Researcher: How does a nanobody grip a patch of helix and strand where hydrophobic side chains lie among acidic and basic ones? The target is a DUF1330 domain-containing protein from Bacteroidota.

Target: MSEEKAILVINAIVNKENMAEVPVYLENIMPVFAKNGGKPVGRYKTVQQLEGIDSPEMIAIFEFESVDVINTMINGADFTNLSDLRARVFDKLNMVICTEL

Starting nanobody: QVQLVESGGGLVQAGGSLRLSCAVSGRTDAIAAVGWFRQAPGKEREFVATIISEDDRTLYADSVKGRFTISRDTAKNMVFLQMNSLKIEDTALYYCAVALMPVEPRLQYEDEYDYWGQGTQVTVSS

The two are predicted to dock like this:
């Protein structure tokens, strides 16, 4: 696949009863991203949905060296072992891999 | 969780020096940056300095460059702020803070930081 830098875009809706768990998730997921060379390049909070449905509440954007690095990380045990924590903290979590146009 | 305890504040004459300490405990392996902020009476909290855990790169507010130095001792999980040539306008409550997922160009903004200490008072007299 692409040898150019890849962008991981993460959209989330937080479980309101578990807002305090967001830093706990970050404590666990950020070492995984860093070990795989991921660097945060954007962190945003939704102010207003202008069009569509299912607006995220939080958006995070990471840069990685390649699409292949992201796919390896996502399928690795370090990432998959956090599935129960992810499900507890977020009502909705979408992740997409992008490259620059 | 990450816990932060500041110490080293006090009363000092203008032109003097102080060294602030931030003891960091808990999930220290997840820390991406440690910063110092300060709040003077009647003012908003403002950025002072940050150190990035990956490579110890540092960022400073323009108002403290050349006078303040941020450093850390990873073996002791301590971050320090050496404050030299202190001015009356440096009087403030100083906080340390931890960022877990910082976007590096935004490290001067307090909302990039996830955990905060309770602060230590620095008072500079003429």
């Amino acid at each position: 696949m692409s040898e150019e830098k890849a962008i991981l875009v993460i959209n989330a809706i937080v479980n309101k009863e578990n807002m305090a768990e967001v830093p706990v998730y970050l404590e666990n997921i950020m070492p995984v991203f860093a070990k795989n060379g991921g660097k945060p390049v954007g962190r945003y909070k939704t102010v207003q949905q202008l069009e569509g449905i299912d607006s995220p509440e939080m958006i995070a954007i990471f840069e990685f060296e390649s699409v292949d690095v992201i796919n390896t990380m996502i399928n690795g045990a370090d990432f998959t072992n956090l599935s129960d924590l992810r499900a507890r903290v977020f009502d909705k979590l979408n992740m997409v891999i992008c490259t620059e146009l | 969780q990450v816990q932060l305890v500041e110490s080293g504040g006090g009363l000092v004459q203008a032109g003097g020096s102080l060294r602030l300490s931030c003891a960091v405990s808990g999930r220290t392996d997840a820390i991406a940056a440690v910063g110092w902020f300060r709040q003077a009476p009647g003012k908003e909290r403002e950025f002072v300095a940050t150190i990035i855990s990956e490579d110890d790169r540092t960022l400073y507010a323009d108002s403290v460059k050349g006078r303040f130095t941020i450093s850390r001792d990873t073996a002791k999980n301590m971050v320090f702020l050496q404050m030299n040539s202190l001015k009356i306008e440096d009087t403030a409550l100083y906080y340390c803070a931890v960022a877990l997922m910082p976007v590096e160009p935004r490290l001067q903004y307090e909302d990039e930081y996830d955990y905060w200490g309770q602060g230590t008072q620095v008072t500079v007299s003429s």

Modeller: Every structure and binding effect here is computed, not measured. Numbering is sequential along each chain, not an antibody scheme, and all mutations are in the binder.

Researcher: Does p.Ala30Lys in CDR1 outperform the starting design?

Modeller: No, it is predicted to underperform badly. Ala30 rests against the target's helix at Glu27 and Pro31. The mutant has no reliable pose, but lysine may be too long there.

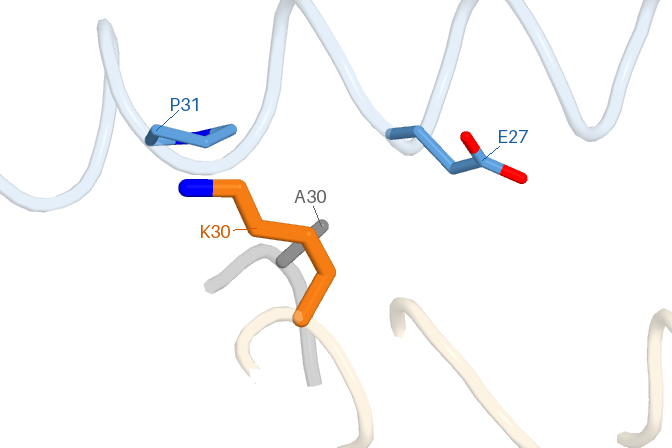
Close-up of p.Ala30Lys, with the old side chain gray, the new one orange, and target Glu27 and Pro31 blue. Throughout, dashed lines are the polar contacts of just the one model drawn; the discussion ignores those that don't recur across predictions.

Researcher: Does p.Leu100Tyr with p.Val103Ile, both in CDR3, bind less well than the running best?

Modeller: Yes, far less well in the prediction. Leu100 contacts target Pro23, Leu26 and Glu27, while Val103 lies along the target's strand from Pro40 to Arg43. Both grow, but without a dependable pose neither can be blamed.

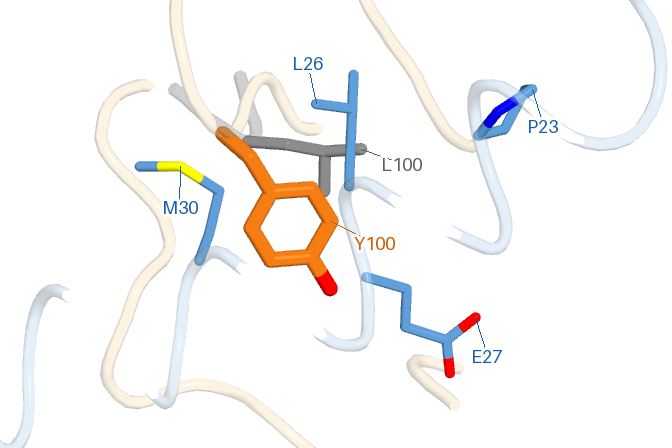
p.Leu100Tyr with target Pro23, Leu26, Glu27 and Met30.

Researcher: Does p.Ala30Pro with p.Met101Phe bind more tightly?

Modeller: No, predicted binding is much weaker, with no settled pose. Met101 in CDR3 nestles among target Leu26, Met30, Pro40, Arg43, Ala60 and Phe62. A rigid ring might fit poorly there, or proline might distort CDR1.

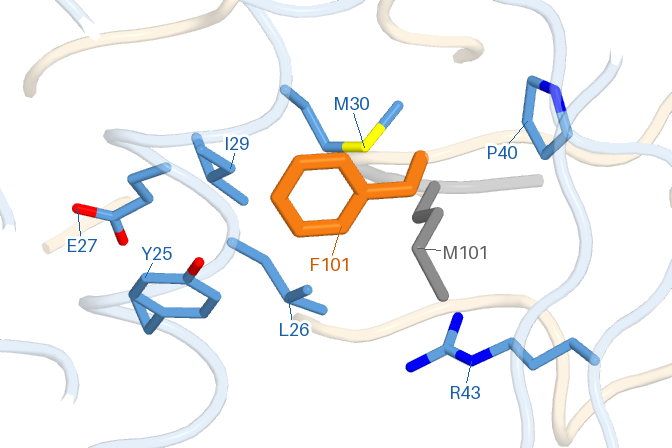
p.Met101Phe laid onto the earlier pose, with target Leu26, Met30, Pro40 and Arg43.

Researcher: Does p.Met101Lys outperform the running best?

Modeller: No, it is predicted to fall far behind. Its placement is uncertain, but putting a charge into methionine's largely hydrophobic pocket is probably costly.

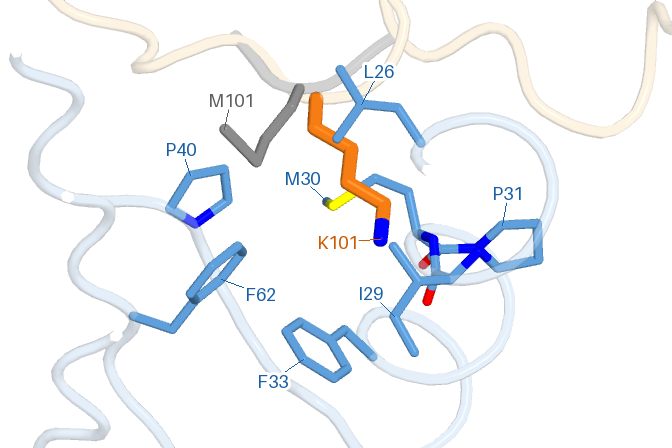
p.Met101Lys laid onto the earlier pose, with target Leu26, Met30, Pro40 and Phe62.

Researcher: Does p.Arg27Phe with p.Val103Ile bind less well?

Modeller: Yes, modelled binding drops sharply, leaving no trustworthy pose. Arg27 in CDR1 hydrogen-bonds to target Asn28 and the backbone of target Glu27. Phenylalanine's side chain cannot, though its effect is not isolated.

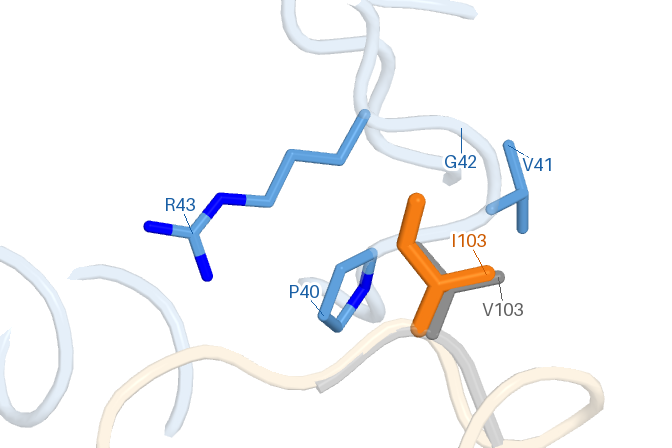
p.Val103Ile laid onto the earlier pose, with target Pro40 through Arg43.

Researcher: Does p.Val103Glu tighten binding?

Modeller: No, binding is expected to be far weaker, and the pose is unresolved. Although target Arg43 offers a positive charge nearby, the strand seems to prefer valine's nonpolar surface to a carboxylate.

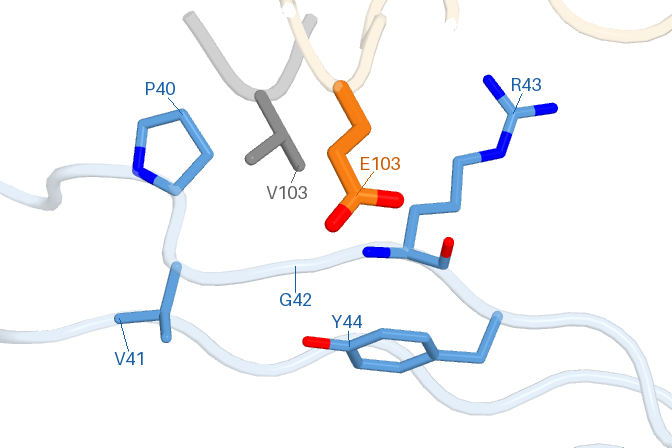
p.Val103Glu with target Pro40 through Tyr44.

Researcher: Does p.Asp29Ser with p.Glu54Leu outperform the running best?

Modeller: No, it underperforms heavily in the prediction and finds no clear pose. Asp29 in CDR1 only grazes target Pro31, as Glu54 in CDR2 does target Lys39. Such slight contacts do not explain the loss.

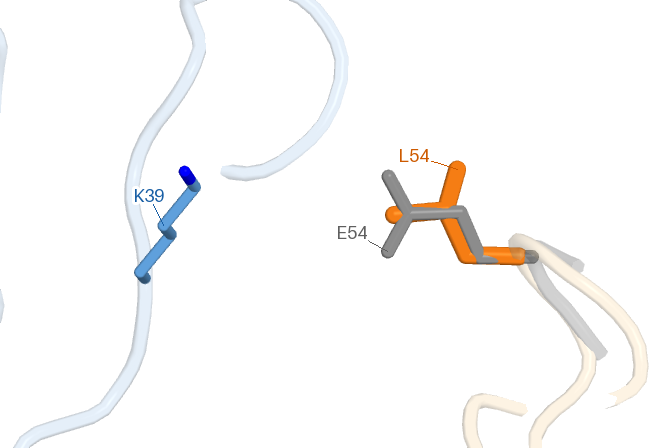
p.Glu54Leu with target Lys39.

Researcher: Does p.Val103Tyr with p.Glu112Leu, both in CDR3, bind less well?

Modeller: Yes, less well, as modelled. Tyr103 hydrogen-bonds to the backbone of target Val41 but gives up packing against Pro40 and Arg43. Binder Met101 loses its contact with target Leu26 and its backbone hydrogen bond to Arg43. Position 112 only brushes that arginine either way. The ring may displace the loop, but the mutations are not separated.

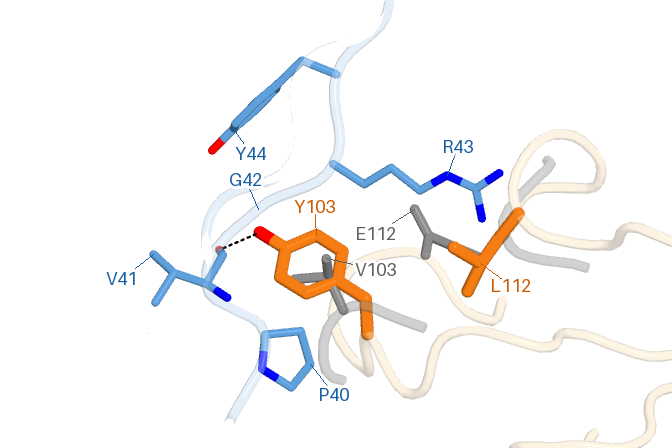
p.Val103Tyr and p.Glu112Leu with target Pro40 through Tyr44.

Researcher: Does p.Arg27Asn with p.Leu100Ile bind more tightly?

Modeller: No, computed binding is much weaker, without a convincing pose. Both original residues touch target Glu27. Asparagine may be too short for arginine's hydrogen bonds, or isoleucine's earlier branching may suit the helix poorly.

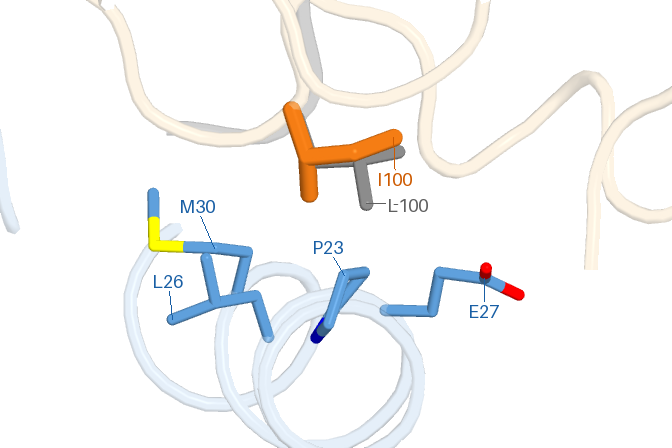
p.Leu100Ile with target Pro23, Leu26, Glu27 and Met30.

Researcher: Does p.Pro102Leu with p.Val103Ile outperform the running best, still the starting design?

Modeller: Yes, it is predicted to outperform, and both mutations carry forward. Position 102 still only skims target Pro40. Ile103 keeps target Pro40, Gly42 and Arg43 but loses Val41, and binder Met101 loses its backbone hydrogen bond. The contacts do not explain the gain. Since Ile103 also appears in two much poorer mutants, removing proline may help CDR3 accommodate it.

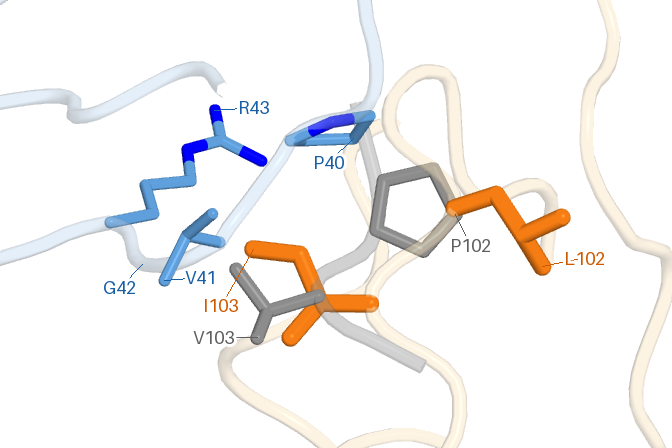
p.Pro102Leu and p.Val103Ile with target Pro40 through Arg43.

Researcher: Does p.Tyr115Arg in CDR3 bind less well than this new running best?

Modeller: No, it is predicted to bind better, and it is kept. Arginine preserves the packing against target Pro23 and replaces tyrosine's hydrogen bond to target Glu27 with a salt bridge, plausibly the source of the gain. That glutamate also gains packing and a backbone hydrogen bond from binder Val2, while losing hydrogen bonds with binder Gln1 and Arg27.

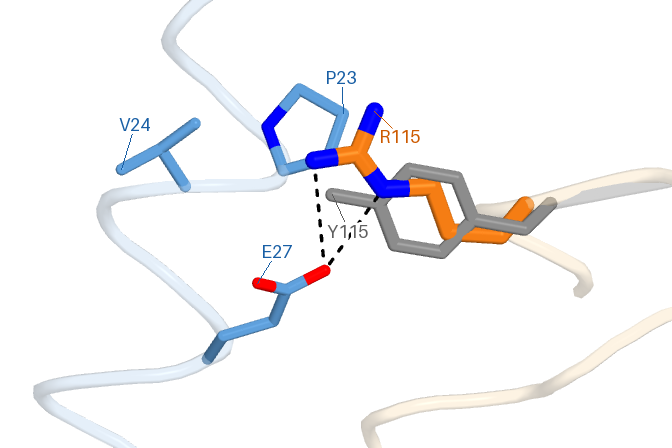
p.Tyr115Arg with target Pro23, Val24 and Glu27.

Researcher: Does p.Leu100Met with p.Ile103Pro bind more tightly?

Modeller: No, predicted binding is far weaker, and no pose is credible. Leu100 meets the target's helix and Ile103 its strand. Flexible methionine might loosen the first contact, or proline might bend the loop away from the second.

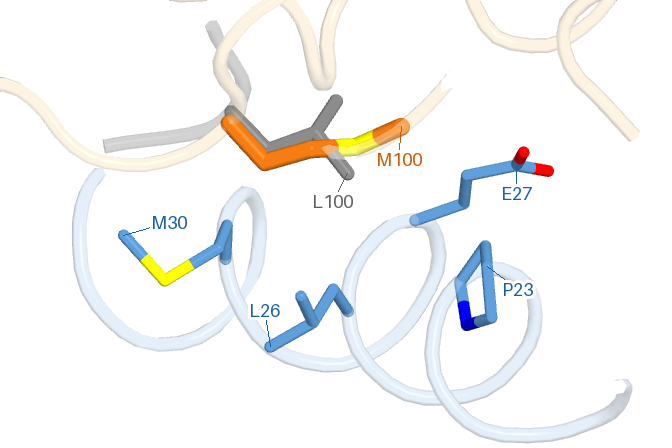
p.Leu100Met with target Pro23, Leu26, Glu27 and Met30.

Researcher: Does p.Asp114Leu in CDR3 outperform the running best?

Modeller: No, it is computed to underperform by a wide margin. Leucine trades aspartate's salt bridge with target Arg43 for packing against target Leu26. Binder Glu112 now pairs with Arg43, apparently a poor substitute, so the acid's position seems to matter.

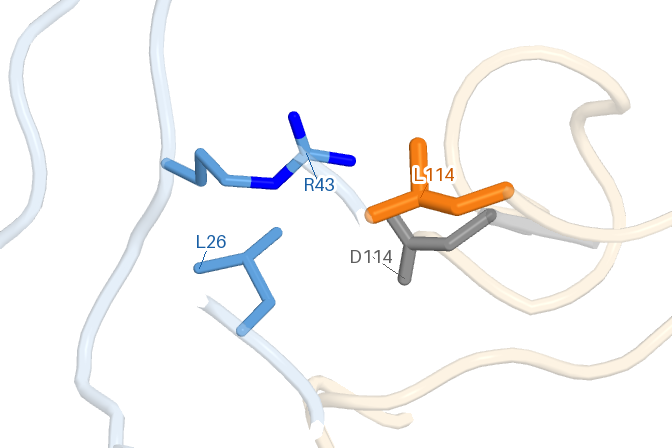
p.Asp114Leu with target Leu26 and Arg43.

Researcher: Does p.Ala30Arg with p.Arg115Gly bind less well?

Modeller: Yes, far less well by prediction, with its placement in doubt. Glycine removes the side chain that meets target Pro23 and Glu27, while arginine may crowd alanine's spot beside target Pro31. Either could contribute.

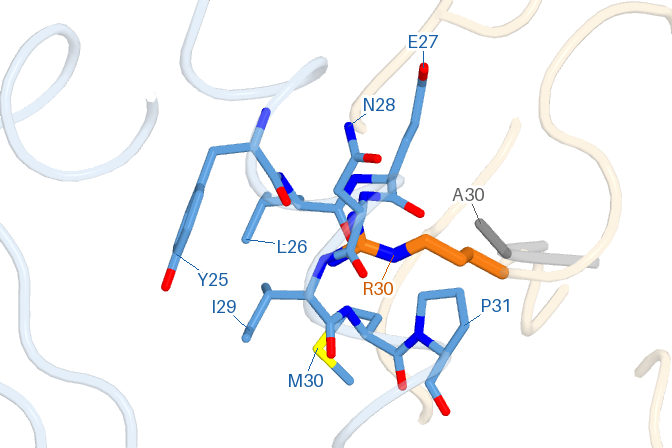
p.Ala30Arg laid onto the earlier pose, with target Tyr25 through Pro31.

Researcher: Does p.Arg27Lys with p.Glu112Leu bind more tightly?

Modeller: Yes, it is predicted to bind more tightly, and both are retained. Lys27 lies against target Glu27 and Asn28 without arginine's hydrogen bond to the latter, and binder Asp29 settles against target Pro31. Leu112, like the glutamate, hardly reaches target Arg43. CDR1 may fit more snugly, but neither mutation earns the credit alone.

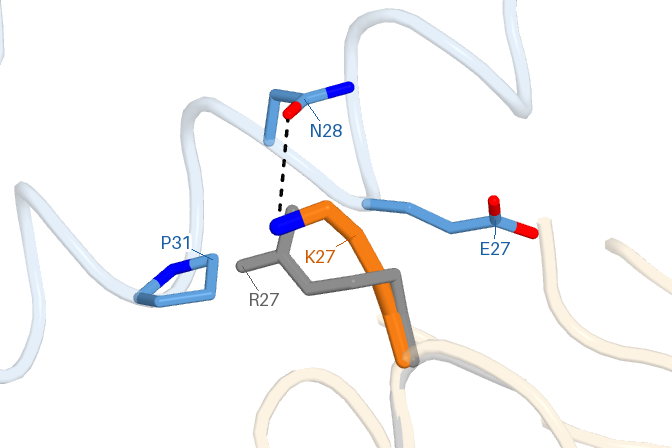
p.Arg27Lys with target Glu27, Asn28 and Pro31.

Researcher: Does p.Leu100Tyr alone outperform this running best?

Modeller: No, they are predicted to perform alike, so leucine stays. Tyrosine keeps target Leu26 and Glu27, adds Pro23 and hydrogen-bonds to Glu27. Binder Gln1 replaces Val2 in packing against that glutamate. The ring appears to fit here, without a net benefit.

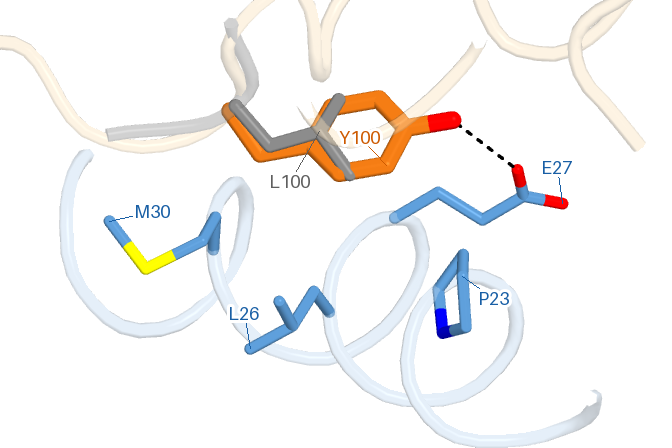
p.Leu100Tyr with target Pro23, Leu26, Glu27 and Met30.

Researcher: Which design is best overall?

Modeller: The one carrying p.Arg27Lys, p.Pro102Leu, p.Val103Ile, p.Glu112Leu and p.Tyr115Arg. It is predicted to bind far better than the start, with a confidently modelled interface.

Final nanobody: QVQLVESGGGLVQAGGSLRLSCAVSGKTDAIAAVGWFRQAPGKEREFVATIISEDDRTLYADSVKGRFTISRDTAKNMVFLQMNSLKIEDTALYYCAVALMLIEPRLQYEDLYDRWGQGTQVTVSS

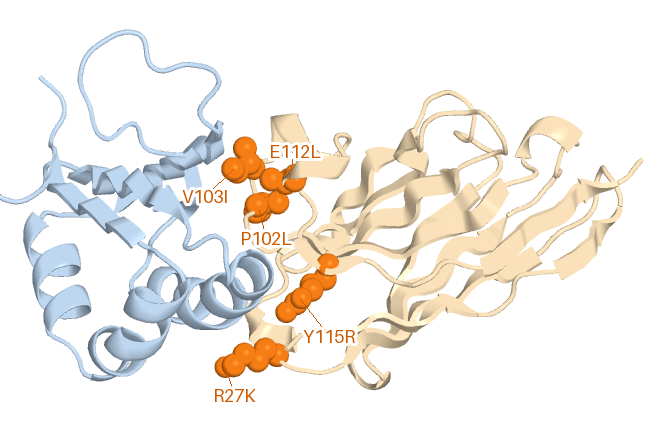
The final complex, with the target pale blue, the binder pale orange, and side chains that differ from the start as orange spheres.

Researcher: What does this target want from a binder?

Modeller: The predictions favor a hydrophobic stretch of CDR3 supported by salt bridges. Binder Met101 sits among target Met30, Pro40, Arg43 and Phe62. Leucine at 100, or tyrosine in the final background, covers the target's helix, and Ile103, introduced with Leu102, covers its strand. Binder Asp114 supplies an acid for target Arg43, and binder Arg115 a base for target Glu27. In CDR1, they favor small Ala30 and Asp29 against target Pro31, plus Lys27, whose support comes jointly with Leu112.

They disfavor lysine at binder positions 30 or 101, glutamate at 103, and trading the acid at 114 for leucine. Tyrosine or proline at 103 also looks risky, though that evidence comes only from paired mutations.